# Minibinder design against a bacterial corrinoid adenosyltransferase

Target, corrinoid adenosyltransferase: MTRLADGTVSAKTHMRVECYGLVDELNSHIGLLIALLPDEALHMQSTLQLLQHELFDLGAELALPGSAQNKDVWRVTHEWTFRLEQEMDRMSQDLSPLKQFILPGGSLVAAQAHVVRTLTRRCERQVVMLGEHERLNPALLPYLNRLSDWFFVLARWLIRCEGLREVIWQKESERK

Starting binder, 71 residues: GPHYYPGESLEDNKLIARYYVKVYLEEKGISLSEESFEKLIRLLAEGYQKDINFFRPDYLKKHIEEFVKLQ

Structure prediction before any mutation:
């Protein structure tokens, strides 16, 4: 895309490059998460690889200038978000409601799931900023929003699969 | 429900909520005063800090609708 004199188009191009660059980084970290899966959770590999395919398609959609105005090239759908919600509901069946804040971590794979969660949040923030300057596929941001929550639930679910306990955040005055 | 992690920014949650509220209000043709708009943003962001399901698309629209009706 050719740079324009007022700088506005250059700023949109920079934001778009940042968006799909962050999505690529997120996808790479999901690859690391898969590599860390314990035996008890190996059945999650196919679910995580589906997310990788979806993020590849999402990134390709973000890479195309003007794709937001052409529904024929949209790849992300609301069905992807609905699936994430169903998966979270299933994982949550055996998880107790949290009554306190937790520290991210508890095991190597759970810590990586939290890294992926925060990167998903970063992607969402960057895409929100892009969306302030152009219309987006309306399914795109809901997907990223629920995906970060999905990795939060996954991190808790992995700790349970490993037979471990989450670390509860404590106020300084309450620390032993 | 799930509680907020240390390190999640209320300002980041407000940024996200602002986008969703703007989209909803435009879609419905609804106008809010600047004061009410900013109050709604704060309430949604604080709700999300307490419960990650707060931004689930169907719940989010319900939260916005309930606020708008009270204005």
């Amino acid at each position: 895309m050719t740079r324009l004199a007022d700088g506005t188009v250059s700023a949109k191009t920079h934001m778009r490059v940042e968006c799909y660059g962050l999505v690529d980084e997120l996808n790479s970290h999901i690859g690391l998460l898969i590599a860390l899966l314990p035996d008890e959770a190996l059945h999650m590999q196919s679910t995580l690889q589906l997310l990788q395919h979806e993020l590849f398609d999402l990134g390709a959609e973000l890479a195309l200038p003007g794709s937001a105005q052409n529904k024929d090239v949209w790849r992300v759908t609301h069905e992807w978000t609905f699936r994430l919600e169903q998966e979270m509901d299933r994982m949550s069946q055996d998880l107790s409601p949290l009554k306190q804040f937790i520290l991210p971590g508890g095991s190597l794979v759970a810590a990586q799931a939290h890294v992926v969660r925060t990167l998903t949040r970063r992607c969402e923030r960057q895409v929100v900023m892009l969306g302030e300057h152009e219309r987006l596929n309306p399914a795109l941001l809901p997907y990223l929003n629920r995906l970060s929550d999905w990795f939060f639930v996954l991190a808790r679910w992995l700790i349970r699969c490993e037979g471990l306990r989450e670390v509860i955040w404590q106020k300084e005055s309450e620390r032993k | 429900g799930p509680h907020y992690y240390p390190g999640e920014s209320l300002e980041d949650n407000k940024l996200i909520a602002r986008y969703y509220v703007k989209v909803y209000l435009e879609e419905k043709g609804i106008s809010l005063s600047e004061e009410s708009f900013e109050k709604l943003i704060r309430l949604l962001a604080e709700g999300y800090q307490k419960d990650i399901n707060f931004f689930r698309p169907d719940y989010l629209k319900k939260h916005i609708e309930e606020f708008v009706k009270l204005q």

The site was a mostly helical face of the target, with a basic cluster (Arg117, Arg121, Arg125), a hydrophobic patch (Val128, Leu141, Pro142) and a polar stretch (Asn145, Arg146, Asp149). The binder's first helix and the region from its Tyr48 to Pro57 covered this face, while its N-terminal loop reached target Phe152 and the target loop carrying Leu98 and Phe101. All structures were computed, and every statement about binding came from a prediction of the interface, with nothing measured.

1. Tyr19Phe, in the binder's first helix, was predicted to be neutral, and the starting design remained the current lead. The tyrosine had rested against target Val128, Gly131 and Leu141. The mutant could not be placed reliably on the target, so the result only hinted that the hydroxyl was dispensable.

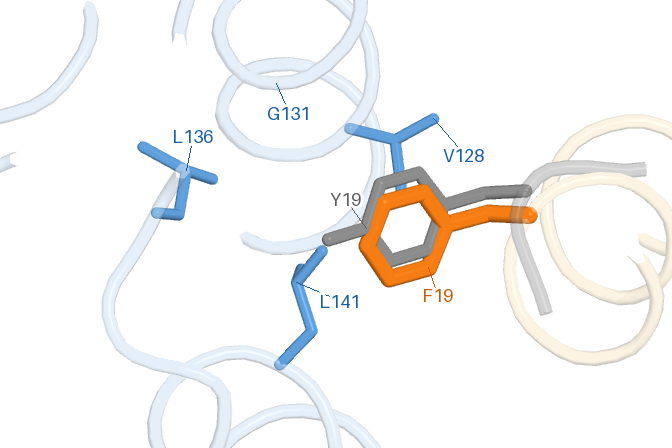
Tyr19Phe, with the old side chain in gray, the new one in orange, and target Val128, Gly131, Leu136 and Leu141 in blue. Dashes in these pictures mark polar contacts in a single prediction; the text goes by what most predictions agree on, which may be fewer bonds.

2. With Tyr5Phe and Arg56Glu, both in loops, predicted binding was weaker, and the pair was dropped. Binder Tyr5 had packed against target Phe152, and binder Arg56 had formed a salt bridge with target Glu85. Reversing that charge may have caused repulsion, but the mutant's position was too uncertain to tell.

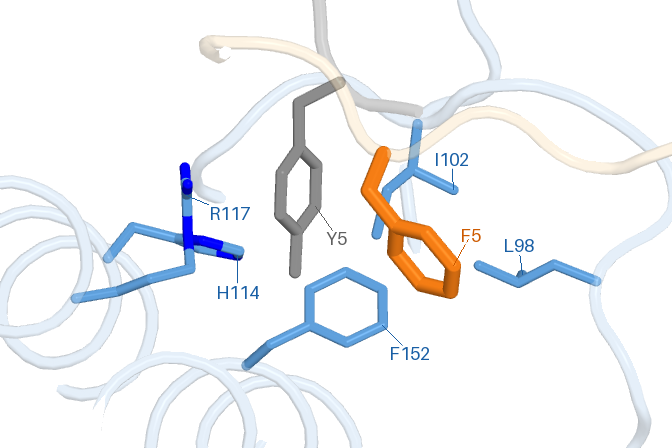
Tyr5Phe, overlaid on the earlier design's pose, with target Leu98, Ile102, His114, Arg117 and Phe152.

3. Leu15Val and Pro57Asp left the modelled interaction about the same and were not kept. In the first helix, the shorter valine lost the leucine's packing against target Arg125 and Val128. In the third, the proline had leaned on target Thr81, whereas the aspartate only grazed target Glu85. The lost contacts apparently contributed little, unless the edits offset each other.

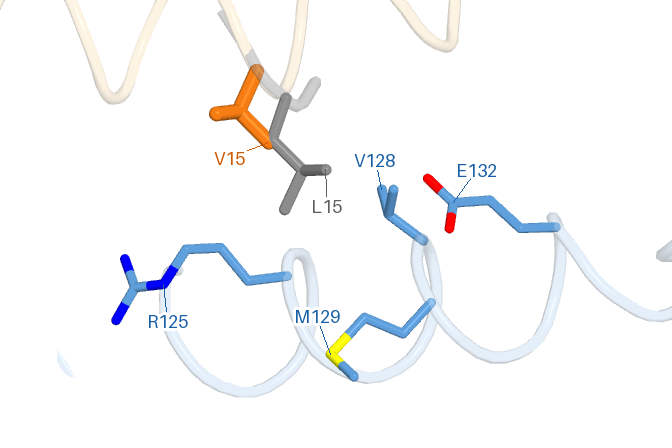
Leu15Val with target Arg125, Val128, Met129 and Glu132.

4. The mutant carrying Tyr5Ala and Arg56His was predicted to bind worse and was discarded. It lacked both the ring that had met target Phe152 and the arginine that had paired with target Glu85. Histidine is shorter and mostly uncharged, so it was probably a poor substitute, although no dependable model of the complex emerged.

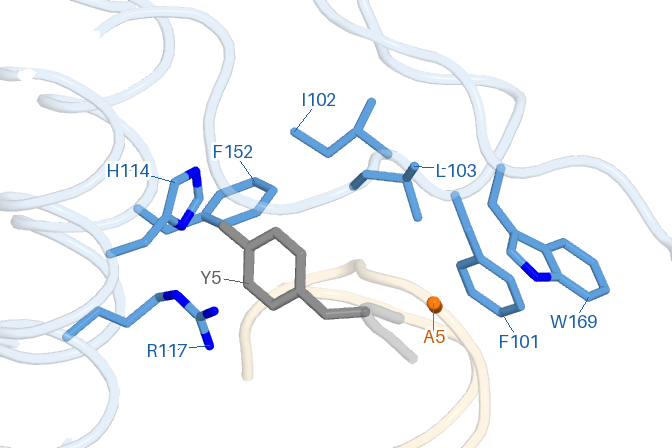
Tyr5Ala with target Phe101, Ile102, His114, Arg117 and Phe152.

5. Pro2Glu and Tyr20Phe made predicted binding much stronger, and this mutant became the current lead. Where the proline had only brushed target Leu98 and Phe152, binder Glu2 formed a backbone-to-backbone hydrogen bond with that leucine. In the first helix, binder Phe20 gave up the tyrosine's hydrogen bond to the backbone of target Leu141, but kept its packing against Leu141 and Pro142 and extended it to Asn145. Elsewhere, binder Pro6 met target Phe101, and binder Tyr48 gained a hydrogen bond to target Asn145. The ring may have settled better without its hydroxyl, though neither edit was tested alone.

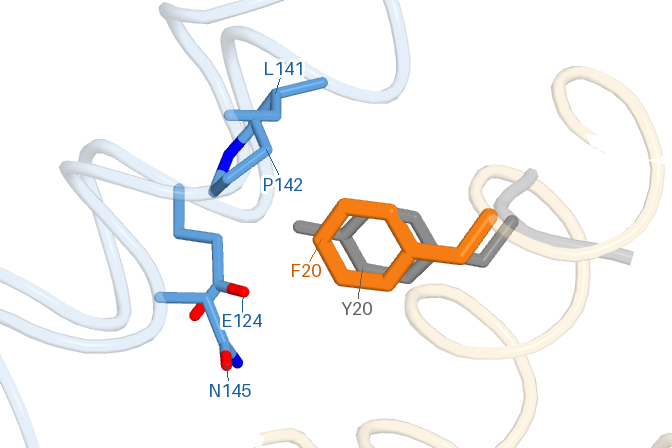
Tyr20Phe with target Glu124, Leu141, Pro142 and Asn145.

6. Asn13His with Tyr48Met was predicted to be strongly deleterious and was rejected. Binder Asn13, in the first helix, had hydrogen-bonded to target Arg121, and binder Tyr48, in the second, to target Asn145 and Asp149. Methionine has no hydroxyl for such bonds, a plausible cause, but how this mutant sat on the target remained unresolved.

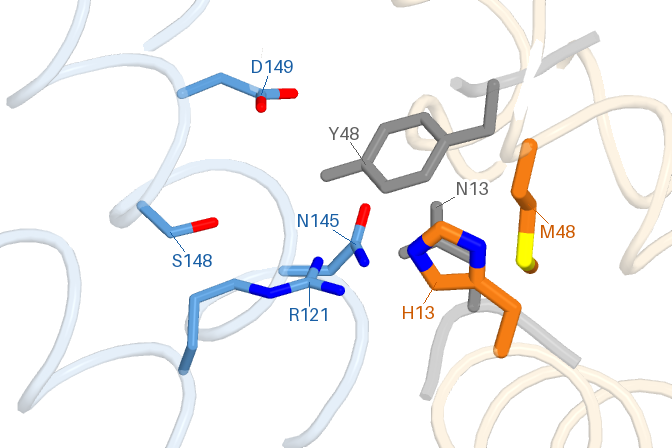
Tyr48Met and Asn13His with target Arg121, Asn145, Ser148 and Asp149.

7. After His3Tyr and Tyr5Ser in the N-terminal loop, the modelled interaction got stronger, and both edits entered the current lead. The histidine had made only glancing contacts. Binder Tyr3 lay along target Lys99, Gln100 and Phe101, with its backbone hydrogen-bonded to that of target Leu98. Binder Ser5 lost the old ring's packing against target Arg117 and Phe152, so the closer fit to the target loop may have outweighed that loss.

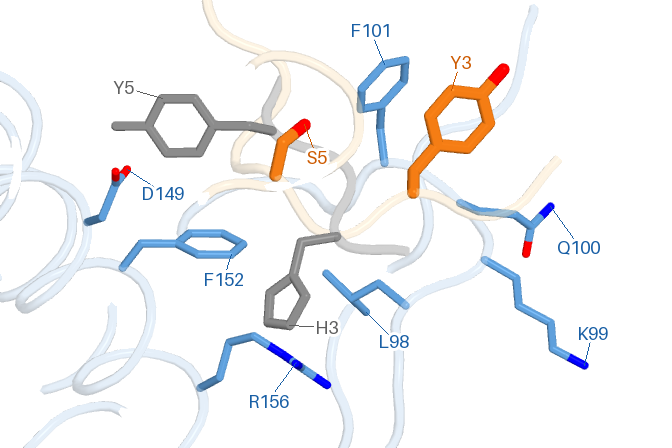
Tyr5Ser and His3Tyr with target Leu98, Lys99, Gln100, Phe101 and Phe152.

8. Glu8Met and Phe55Ile, both in loops, gave a mutant expected to be a much weaker binder, and neither was kept. The methionine still lay against target Arg121 but could not reproduce the glutamate's salt bridges to target Arg117 and Arg121. The isoleucine scarcely reached target Asn145, where the phenylalanine had packed, and binder Pro57 came off target Thr81. A nonpolar residue among arginines, the missing ring, or both may have been responsible.

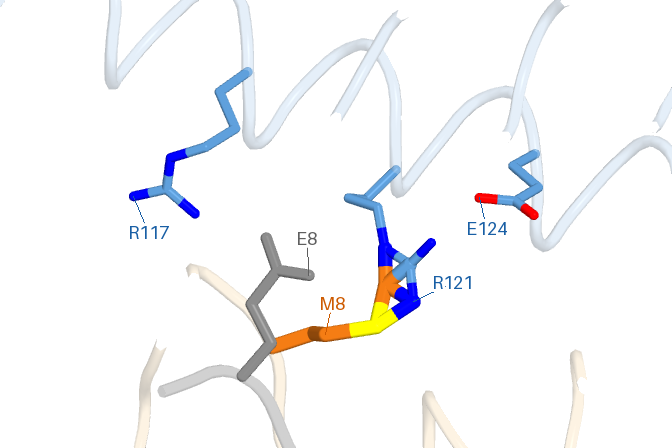
Glu8Met with target Arg117, Arg121 and Glu124.

9. With Glu8Asn and Pro57Thr, the design was predicted to bind better and became the current lead. The asparagine exchanged the salt bridges for a hydrogen bond to target Arg121. The threonine replaced the proline's packing against target Thr81 with backbone and side-chain hydrogen bonds to target Glu85. Unlike proline, threonine offers a carboxylate both an amide NH and a hydroxyl, which may have helped.

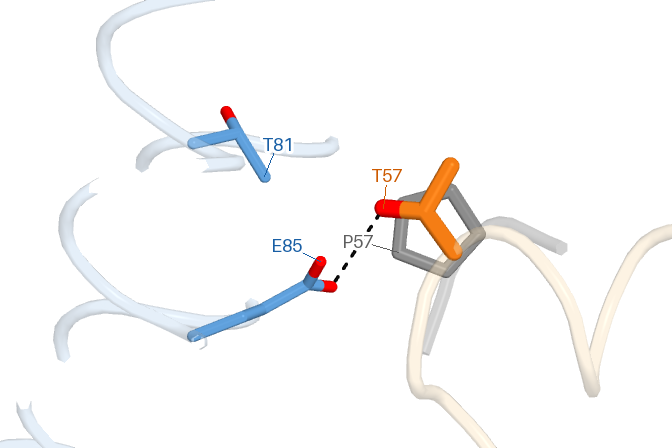
Pro57Thr with target Thr81 and Glu85.

10. Predicted binding was essentially unchanged by the reversions Tyr3His and Asn8Glu, so the current lead stood. The histidine traded the tyrosine's contact with target Lys99 for packing against target Phe152 and a hydrogen bond to target Arg156. The glutamate restored the salt bridges to target Arg117 and Arg121. Binder Tyr48 and Ile52, however, lost hydrogen bonds to target Asn145 and Arg146, respectively. Gains and losses seemed to cancel.

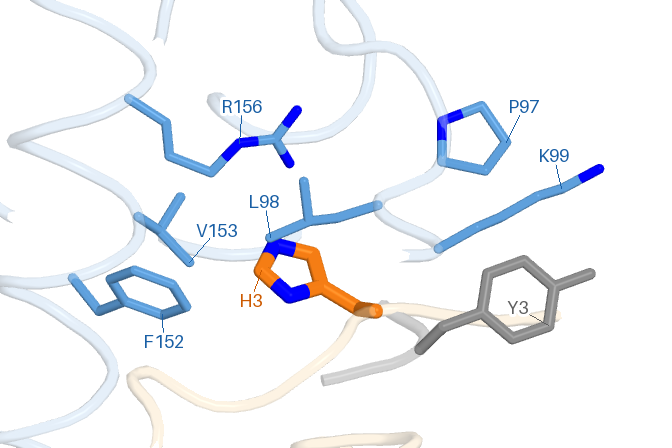
Tyr3His with target Leu98, Lys99, Phe152 and Arg156.

11. Ile64Met, in the third helix, was predicted to be beneficial and was carried forward. Neither side chain touched the target consistently, so direct contacts did not explain the result. In the binder's N-terminal loop, Tyr3 gained packing against target Phe101, and Tyr4 gained a hydrogen bond to target Ser92 and contact with target Val153, suggesting an indirect effect on how the binder sat.

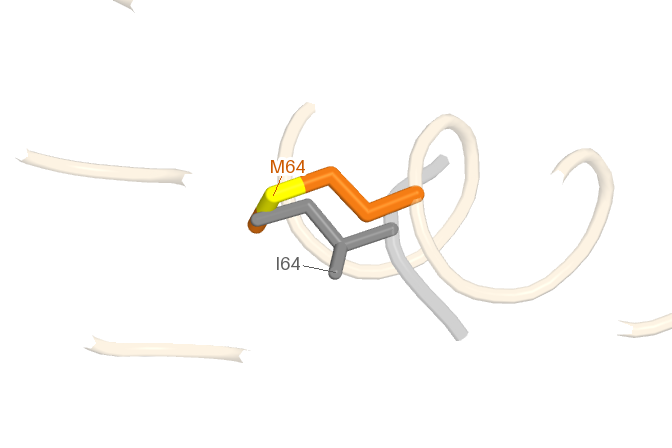
Ile64Met, with no target residue near enough to be drawn.

12. The modelled interaction got weaker with Pro6Asn, which was set aside. This loop proline had nestled against target Arg117 and Phe152, whereas the asparagine hydrogen-bonded to the backbone of target Ile102. Binder Glu2, Tyr3 and Tyr4 lost their respective interactions with target Pro97, Leu98 and Ser92. The rigid proline may have been holding that whole segment in place.

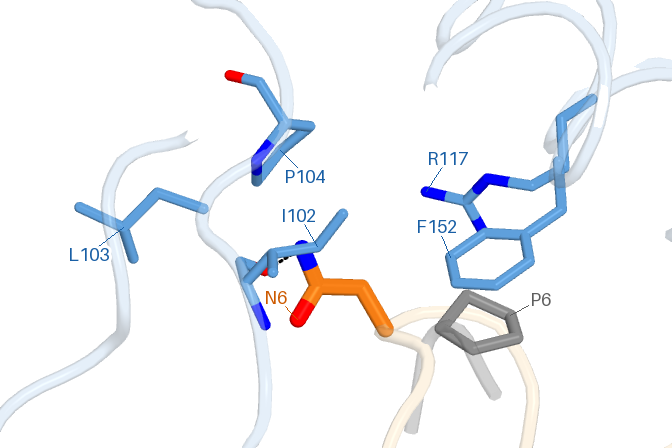
Pro6Asn with target Ile102, Leu103, Pro104, Arg117 and Phe152.

13. The Phe55Leu mutant was expected to be a weaker binder and was not adopted. The backbone of binder Phe55 had hydrogen-bonded to target Arg146, but the leucine merely skimmed target Asn145 and Arg146. Binder Glu2 and Tyr4 lost contacts too. Since a side-chain edit removed a backbone bond, the ring may have supported the shape of its loop.

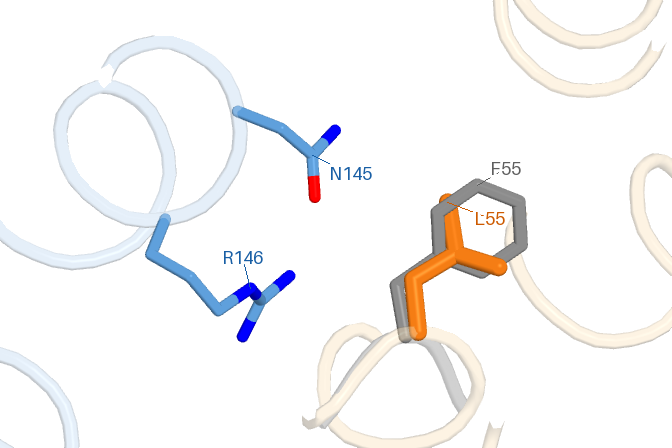
Phe55Leu with target Asn145 and Arg146.

14. Predicted binding was far weaker with Asn8Phe and Tyr48Glu, and both were rejected. The phenylalanine retained the asparagine's packing against target Arg121 and added target Thr118. The glutamate lost the tyrosine's hydrogen bonds to target Asn145 and Asp149, leaving only faint contact with target Arg121, and the N-terminal loop's contacts shifted. A short acidic side chain probably suited the neighborhood of target Asp149 poorly, though the edits were not separated.

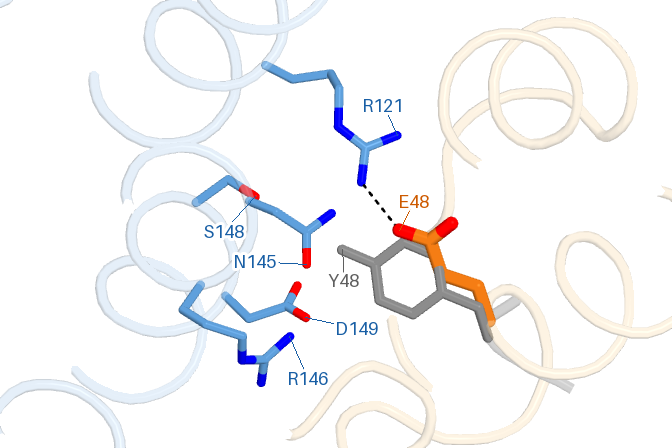
Tyr48Glu with target Arg121, Asn145, Arg146, Ser148 and Asp149.

15. Ser5Leu together with Ile16Ser was predicted to be highly deleterious, leaving the current lead in place. The leucine added packing against target Phe152, which the old serine had hardly reached, but binder Glu2, Tyr3 and Tyr4 lost interactions. In the first helix, binder Ser16 hydrogen-bonded to target Glu124, where the isoleucine had packed. Lost bulk in the helix or a displaced loop could each have contributed.

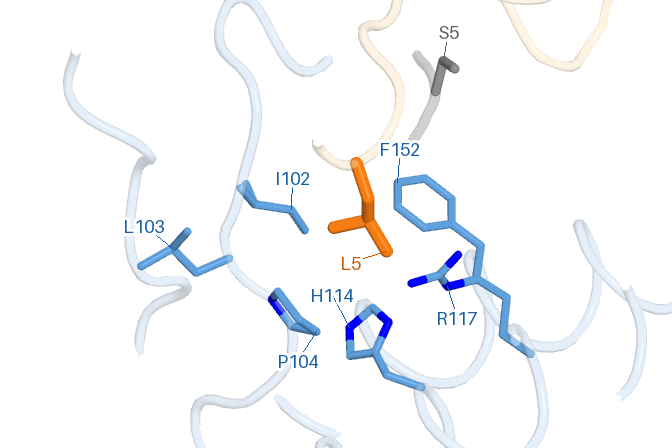
Ser5Leu, with the old binder overlaid on the new pose, beside target Ile102, His114, Arg117 and Phe152.

16. With Asp12Ser and Asn13Arg in the first helix, the mutant was predicted to bind far worse and was dropped. The serine lost the aspartate's salt bridge to target Arg125. The arginine lost the asparagine's hydrogen bond to target Arg121 and found no lasting partner. Removing a negative charge and adding a positive one was probably unfavorable opposite the basic cluster, and binder Tyr3 and Tyr4 also lost hydrogen bonds.

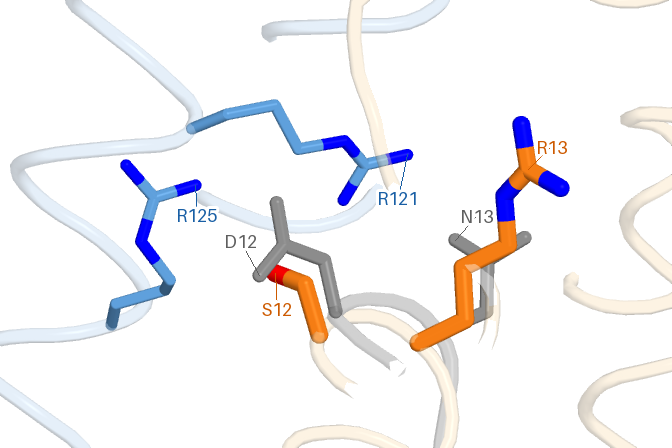
Asp12Ser and Asn13Arg with target Arg121 and Arg125.

17. Tyr3Glu and Ile16Leu weakened the modelled interaction and were not kept. The glutamate only brushed target Pro97 and Leu98, losing the tyrosine's backbone bond to Leu98 and its packing along target Lys99 to Phe101. Binder Glu2 and Tyr4 lost interactions as well. The leucine stayed against target Glu124 and also reached target Asn145, so the loop edit seemed the likelier cause, although it was not isolated.

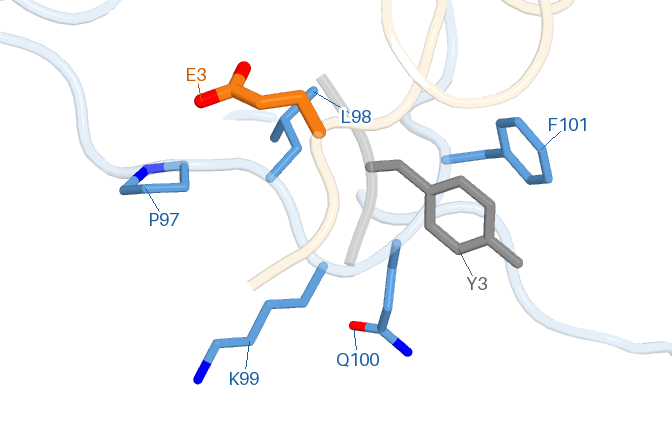
Tyr3Glu with target Pro97, Leu98, Lys99, Gln100 and Phe101.

The best design overall was mutant 11: GEYYSPGNSLEDNKLIARYFVKVYLEEKGISLSEESFEKLIRLLAEGYQKDINFFRTDYLKKHMEEFVKLQ

It carried Pro2Glu, His3Tyr, Tyr5Ser, Glu8Asn, Tyr20Phe, Pro57Thr and Ile64Met. It was expected to be a much stronger binder than the starting design, and its interface was modelled with confidence.

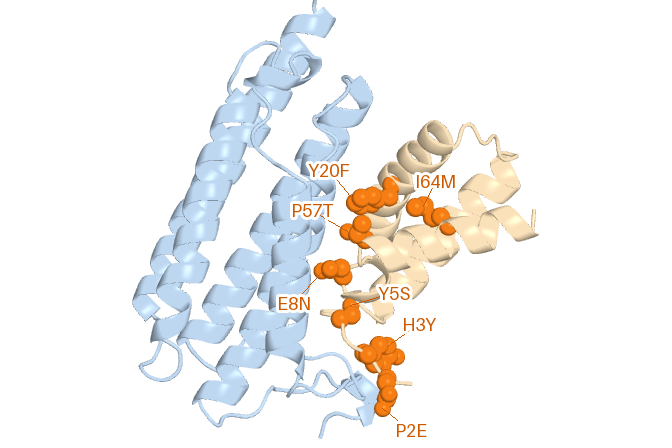
The final complex, with the target in pale blue, the binder in pale orange, and side chains that differ from the start as orange spheres.

Against this target, the predictions favored an N-terminal loop lying along target Pro97 to Phe101, with an aromatic residue at binder position 3 and proline at 6. Opposite the target's arginines they favored polar or acidic binder residues: Asn or Glu at 8, Asp12 and Asn13. In the first helix, bulky Ile16 met target Glu124, and the rings at binder positions 19 and 20 covered the hydrophobic patch. The polar stretch was held by binder Tyr48 and the backbones of Ile52 and Phe55, while binder Arg56 and Thr57 offered a positive charge and hydrogen-bond donors to target Asp89 and Glu85, respectively. Binder Met64 was favored without any steady contact of its own.

The clearest edits to avoid, each predicted to be deleterious alone, were Pro6Asn and Phe55Leu. On the less certain evidence of paired edits, the predictions also disfavored nonpolar residues at binder position 8, added positive charge facing the arginines, a small polar residue at 16, an acid at 3, and replacement of binder Tyr48 or Arg56.